Q: The target is the IrrE N-terminal-like domain-containing protein from Desulfitobacterium.

Target sequence: MTLYETLCAELAQQEVGVYEVSLLPRIKGLYSDKIIWLNRNIETEREKACTLAEEQAHYLTSVGDILDQHKIRNRKQERLARRMAYEKLIPLRSFVGAYREGIRSRYEFAEYMDVTEGFLEDALSYYKEKHGLRVEWASYLICFEPLEVVELFDEA

Starting minibinder sequence: MAILRIRVENSSPLRKFFERLFYNPDNDEPEYFYVEVNDEYAKDIIQELRRMAKKHGADLEIEKIR

Here is the predicted structure of the unmutated complex.
Amino acid sequence: MTLYETLCAELAQQEVGVYEVSLLPRIKGLYSDKIIWLNRNIETEREKACTLAEEQAHYLTSVGDILDQHKIRNRKQERLARRMAYEKLIPLRSFVGAYREGIRSRYEFAEYMDVTEGFLEDALSYYKEKHGLRVEWASYLICFEPLEVVELFDEA
Amino acid sequence: MAILRIRVENSSPLRKFFERLFYNPDNDEPEYFYVEVNDEYAKDIIQELRRMAKKHGADLEIEKIR
């Protein structure tokens, strides 16, 4: 199953409807009232998946009534939803998983994670803000700028 | 594909929401919005738009025109 199909199945289990409809070109998706409206003009499943994860985060944070929030739900809530989507689609373990598969380039990491390069770029910026330039995960060091995974060896 | 024509009065709380999301021909029909959906979703979308209108006290007309 693709990432998009996996997310659709998750949302169905949560009783959140997903509908592809014609929206204005600049609107990729919207969550309101247990419905995710996804713009049918999105060209790739990867972009659809990234959009779904962001809207699912709005569902999970209970920020669902667009009419109450078209002015106030807002930079803070949008940032929270994006951050949840980054951690969901690009958990730290996935960098190590990709590295162990021989993946080294940013493009290859995005392909492995089944996300757009833009989404990966934004996630890396988020992780750099959160952890600094690097973070230890198990026996690995994950570097966010430039993107690199380094294996930490015992001296034995 | 189905095309839904949605009419909502200018004073409706839903008008700003629709203006941000749906196509509106500006000239002769400023209160109408158009949504293209897959035929198999058309009834579901109509039901959800009507539920949203009822929740927010809006007067909403929906017509499937294609």

A: Everything said here about structures and binding outcomes is computed rather than measured.

Q: What does the replacement E19D do in the binder's first helix?

A: It is predicted to be harmless, with no gain either. Glutamate only grazes the target's L24, and the shorter aspartate does the same, so little seems to depend on this side chain's reach. The starting design remains the running best.

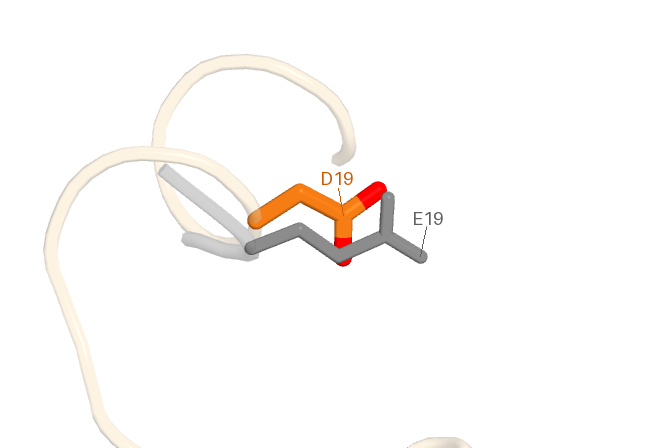
Close-up of E19D, with the old side chain gray and the new one orange; target residues, blue in these views, are too distant to be drawn here. Throughout, dashed lines are the polar contacts of just the one model drawn; the text follows the consensus of the predictions, so the two can differ.

Q: What about P13A, earlier in that helix?

A: This design comes out level in the prediction. Proline and alanine both brush the target's L67, which suggests that the proline ring is not needed for so light a contact. P13 stays.

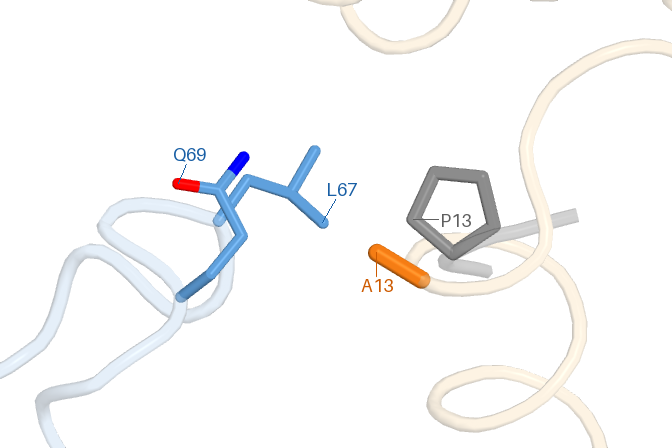
P13A shown with the target's L67 and Q69.

Q: How does K55R fare in the binder's second helix?

A: It is computed to be neutral. Lysine forms a salt bridge with the target's D33, and arginine keeps it. Either long, positively charged side chain appears to suit that aspartate, and the running best keeps K55.

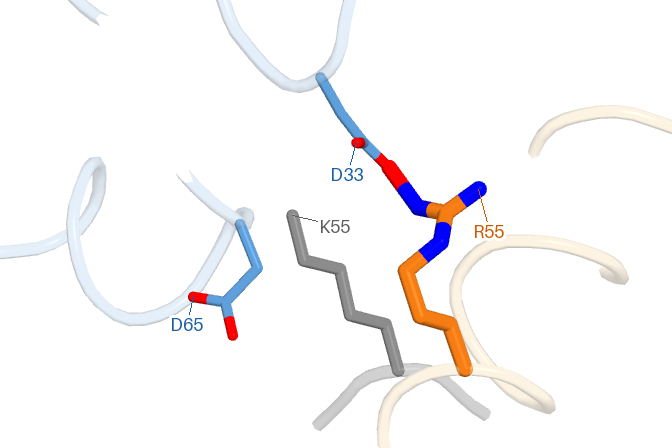
K55R shown with the target's D33 and D65.

Q: And M52N, in the same helix?

A: That replacement is expected to hurt. Methionine makes glancing contact with the target's D33 and W37, whereas with asparagine the binder can no longer be placed reliably on the target. Such light contacts do not fully explain the loss, though a short polar amide may be a poor substitute for a flexible hydrophobic chain beside tryptophan. M52 is retained.

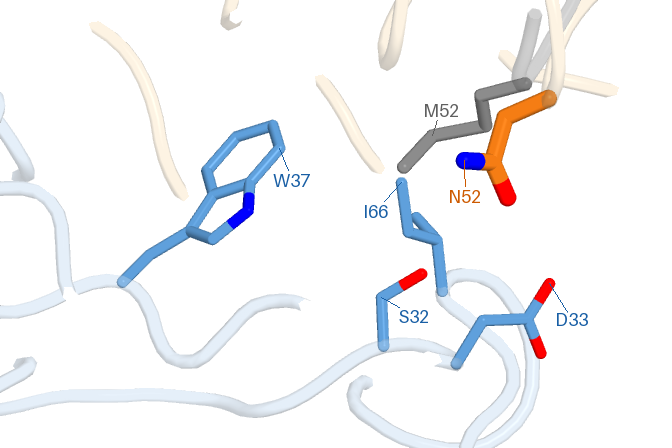
M52N shown with the target's S32, D33, W37 and I66.

Q: What happens with F17M in the first helix?

A: The prediction is essentially unchanged. Phenylalanine rests against the target's L30 and I66, while methionine meets its L67 instead. The binder's Y23 also picks up contacts with the target's S22 and L23, including a hydrogen bond to the L23 backbone. One set of contacts seems to be traded for another of similar value, and F17 stays.

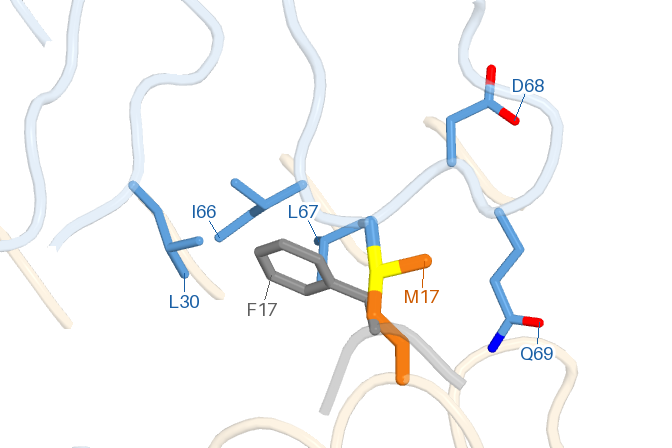
F17M shown with the target's L30, I66, L67, D68 and Q69.

Q: What does L49R do in the second helix?

A: It is predicted to destabilize the complex severely. Leucine lies against the target's W37, and with arginine there is no dependable binding arrangement. The likely reason is that a charged group is costly to bury where a hydrophobic side chain covered the tryptophan ring. The design is set aside.

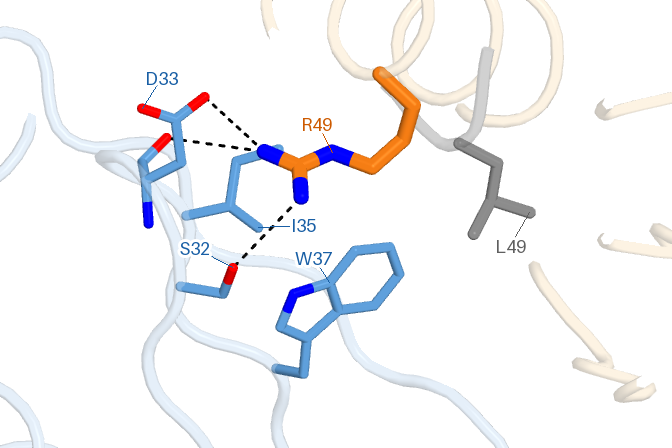
L49R shown with the target's S32, D33, I35 and W37.

Q: How about E36Y, in the binder's second strand?

A: It comes out neither ahead nor behind in the prediction. Glutamate forms a salt bridge with the target's R40, while its backbone hydrogen-bonds to the target's S22. Tyrosine gives up the salt bridge but keeps the backbone bonds and leans against S22. Elsewhere, the binder's F17 loses contact with the target's I66. The replacement is not carried forward.

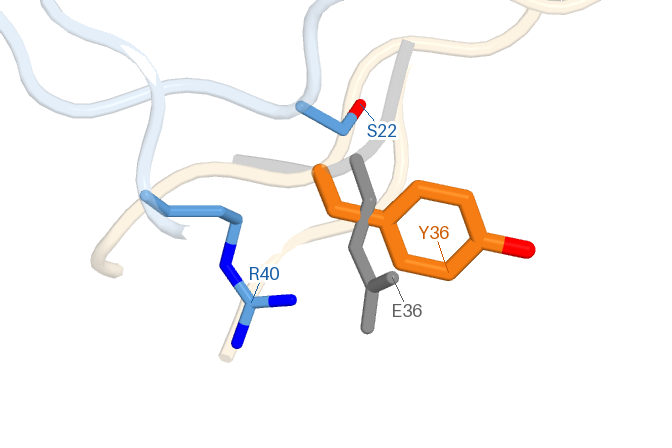
E36Y shown with the target's S22 and R40.

Q: And E36S at the same position?

A: This is also computed to be neutral. Serine touches the target's R40 without a salt bridge, and the backbone bonds to the target's S22 persist. With acidic, aromatic and small polar residues all faring alike, the position probably contributes mainly through its backbone. E36 stays.

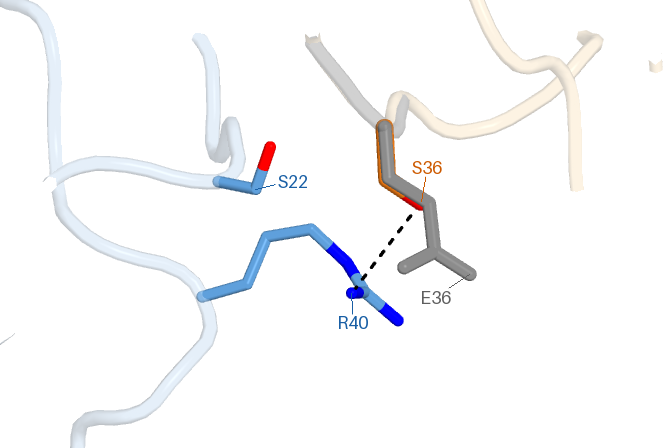
E36S shown with the target's S22 and R40.

Q: What comes of R51P in the second helix?

A: The replacement is predicted to be harmless. Neither residue has a lasting contact with the target. Elsewhere, the binder's F17 gains the target's S32 and the binder's L21 gains its L23 and W37, while the binder's H56 loses the target's L67. Proline usually strains a helix, but no net cost shows here. The running best keeps R51.

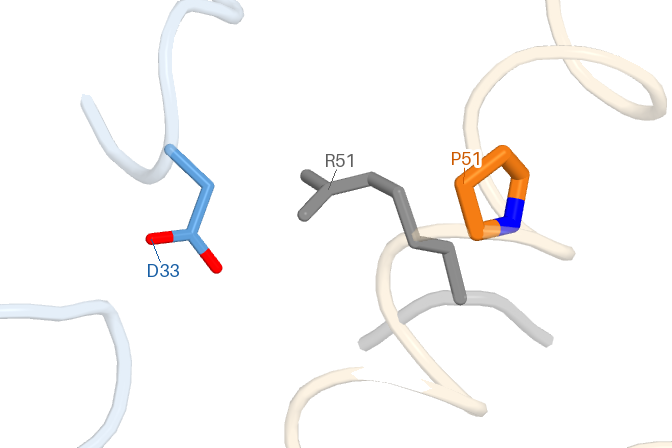
R51P shown with the target's D33.

Q: What about R20K in the first helix?

A: It is expected neither to help nor to hurt. Both side chains only skim the target's L24, R26 and I27. A hydrogen bond appears between the binder's Y41 and the backbone of the target's E20, without shifting the outcome. The starting design is still the running best.

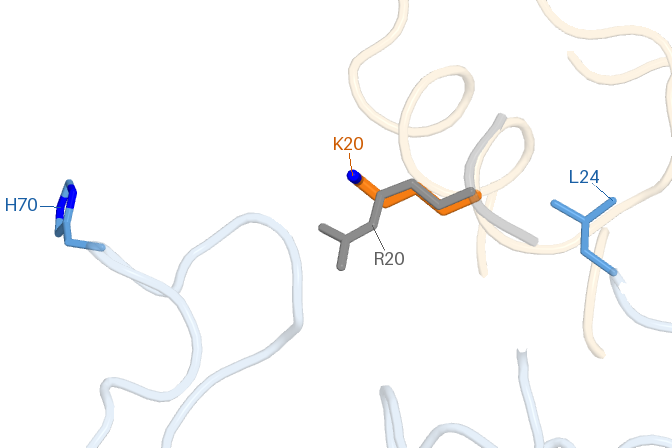
R20K shown with the target's L24 and H70.

Q: How does H56Y fare in the second helix?

A: It is computed to be strongly favorable. Histidine contacts just the target's L67. Tyrosine keeps that contact, also lies against the target's D33 and I66, and hydrogen-bonds to D33 and to the backbone of I66. The longer aromatic side chain seems well matched to this mixed surface, offering a ring to the hydrophobic residues and a hydroxyl to the polar groups. This design becomes the running best.

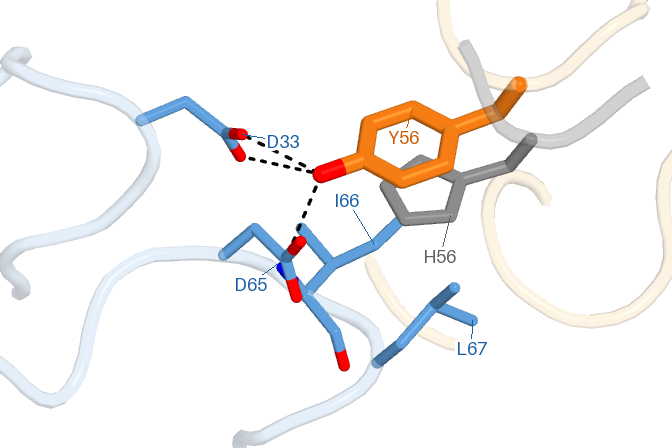
H56Y shown with the target's D33, D65, I66 and L67.

Q: With Y56 in place, what does R20F do?

A: It comes out even with the running best in the prediction. Arginine lightly touches the target's L24, I27 and Q69. Phenylalanine settles against the target's I27 and L30, and its backbone hydrogen-bonds to the target's R26. The binder's E48 also gains a hydrogen bond to the target's Y19. Why these additions bring no advantage is unclear, and R20 stays.

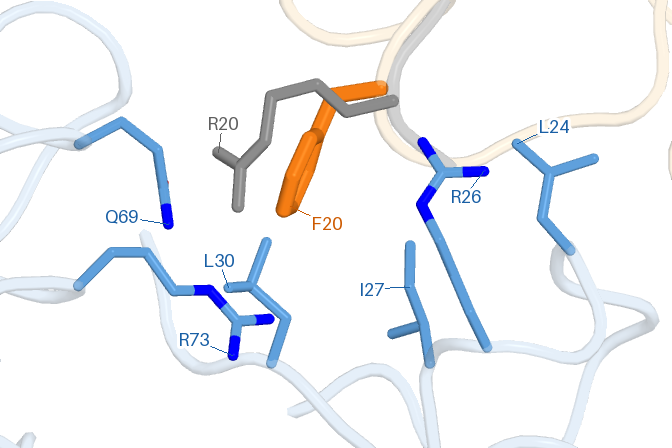
R20F shown with the target's L24, R26, I27, L30, Q69 and R73.

Q: And D44E, in the second helix?

A: That replacement is predicted to be harmless, and no more than that. Aspartate and glutamate both sit against the target's Y19, so the extra methylene seems to offer nothing new. D44 is kept.

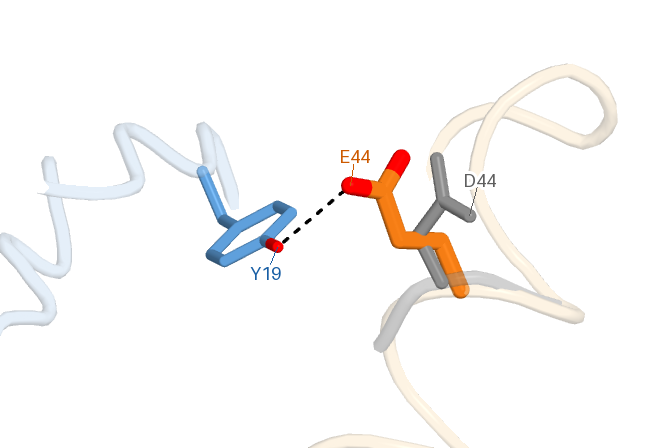
D44E shown with the target's Y19.

Q: What happens with P13R in the first helix?

A: This design comes out behind in the prediction. Arginine contacts the target's L67, as proline does in the running best, but other contacts shift. The binder's Y56 loses its hydrogen bond to the target's D33, and the binder's F17 and E48 lose the target's L30 and Y19, respectively. New contacts from the binder's Y23 and I45 to the target's L23 and V21 apparently do not compensate. Since alanine was tolerated in the starting design, arginine's bulk or charge may be what unsettles the fit. P13 stays.

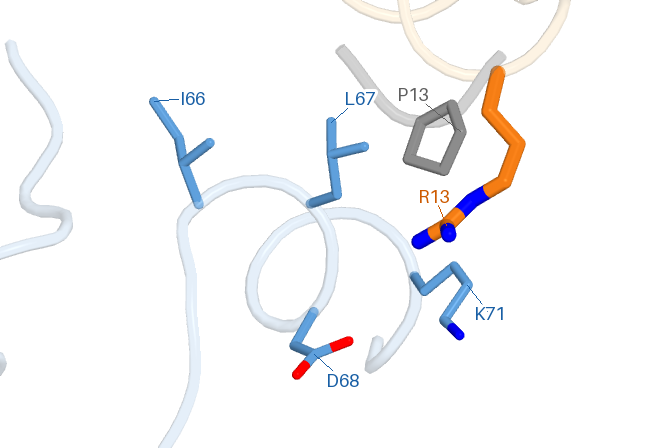
P13R shown with the target's I66, L67, D68 and K71.

Q: What does K55Y do, next to the binder's Y56?

A: It is computed to be unfavorable. In the running best, lysine forms salt bridges with the target's D33 and D65, and tyrosine exchanges them for contact with the target's L67. Among other shifts, the binder's Y56 loses its hydrogen bond to D33, and the binder's E48 ends up near that same aspartate, bringing like charges together. As arginine was tolerated earlier, positive charge is probably what this acidic patch favors. K55 is retained.

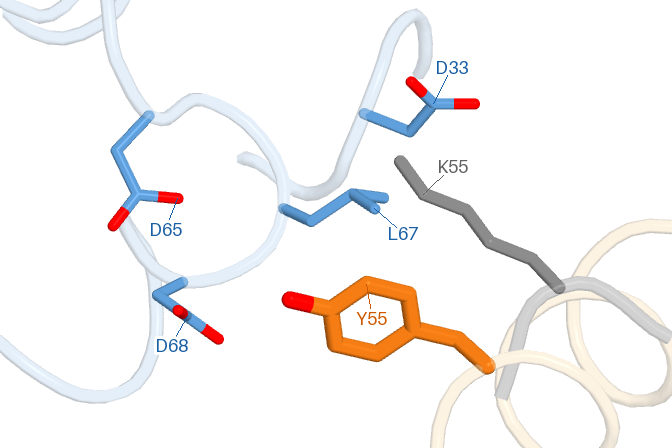
K55Y shown with the target's D33, D65, L67 and D68.

Q: How about V37T in the second strand?

A: It is predicted to stabilize the complex. Valine nestles against the target's V21. Threonine, similar in shape, keeps that contact and adds a hydrogen bond to the backbone of the target's E20. Elsewhere, the binder's E48 gains a hydrogen bond to the target's Y19, and the binder's M1 loses contact with the target's R40. The gain plausibly comes from satisfying a backbone polar group at the edge of a target strand without giving up the hydrophobic fit. This design, carrying both T37 and Y56, becomes the running best.

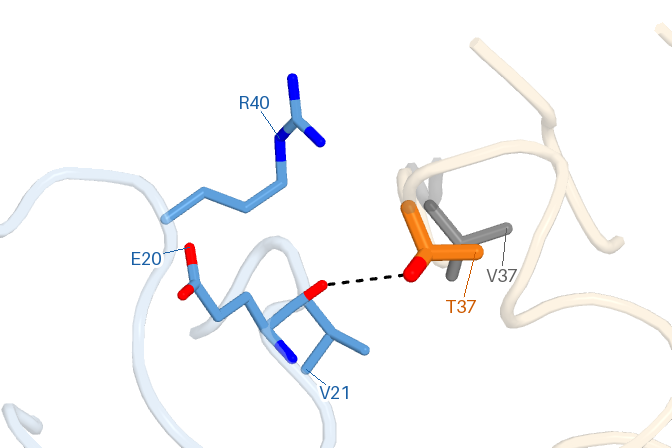
V37T shown with the target's E20, V21 and R40.

Q: What does Y23M do, in the loop after the first helix?

A: It is computed to make no real difference. Tyrosine spreads across the target's S22, L23, L24 and P25. Methionine touches only the target's L23 and L24, and the binder's L21 gains contact with L23 too. Covering these leucines may be enough, with or without a ring. Y23 stays.

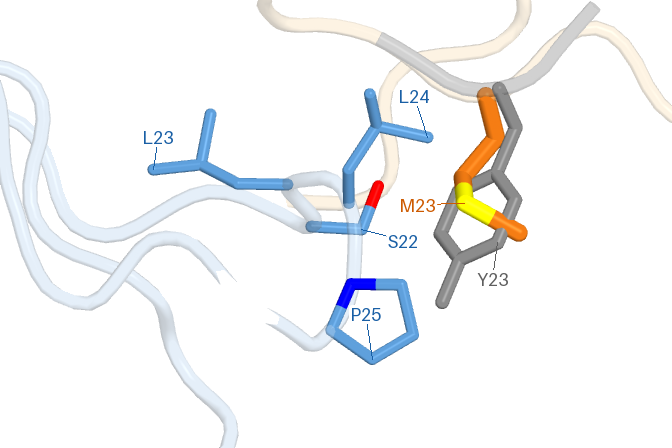
Y23M shown with the target's S22, L23, L24 and P25.

Q: And F22K, in the same loop?

A: It is expected to hurt badly. Phenylalanine sits against the target's L23, whereas lysine only grazes the target's S22, L23 and L24. The binder's L21 loses its backbone hydrogen bond with the target's L24 and its contacts with the target's I27 and L30. The binder's R20 takes over the backbone bond and the I27 contact, and the binder's F17 now meets the target's W37. This suggests that the helix slips out of position when a charged chain replaces the hydrophobic anchor. F22 is retained.

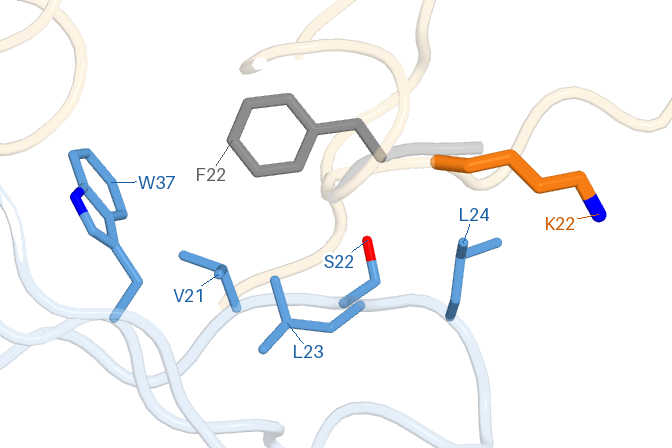
F22K shown with the target's V21, S22, L23, L24 and W37.

Q: Which design is the best overall?

A: The one carrying H56Y and V37T. It comes out far ahead of the starting design in the prediction, and its interface is modelled with confidence.

Final sequence: MAILRIRVENSSPLRKFFERLFYNPDNDEPEYFYVETNDEYAKDIIQELRRMAKKYGADLEIEKIR

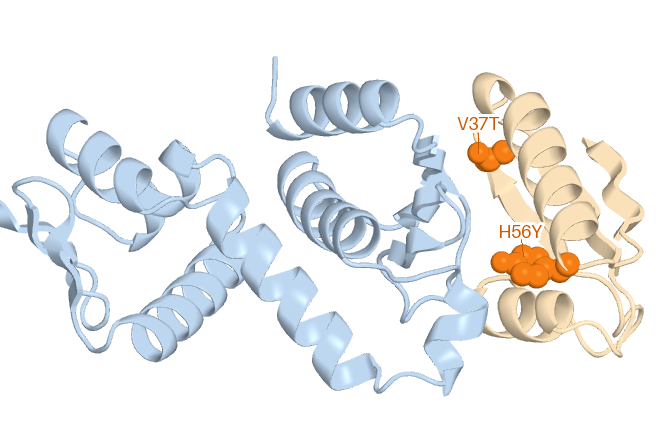
The whole final complex, with the target pale blue, the binder pale orange and the side chains changed from the start, T37 and Y56, as orange spheres.

Q: What does this target want from a binder?

A: The predictions favor a hydrophobic center with well-placed polar groups around it. The binder's F22 against the target's L23, and its L49 against the target's W37, appear to be the main anchors, with M52 contributing beside the target's I35. The binder's F17 and L21 cover the target's L30, and its Y41, D44, I45 and E48 gather around the target's Y19, though most of these were not varied.

Near the target's D33, D65 and L67, the predictions favor a positive side chain at binder position 55 and tyrosine at 56, which both covers surface and hydrogen-bonds. Along the target's E20 to S22, they favor threonine at binder position 37 and backbone hydrogen bonding from position 36, whose side chain seems to matter little. Binder positions 19, 20, 23, 44 and 51 tolerate the replacements tried, and 17 accepts methionine.

Above all, the predictions argue against charged residues at the binder's hydrophobic anchors, as with lysine at 22 and arginine at 49. They also disfavor asparagine at 52, arginine in place of a compact residue at 13, and trading the positive charge at 55 for an aromatic ring.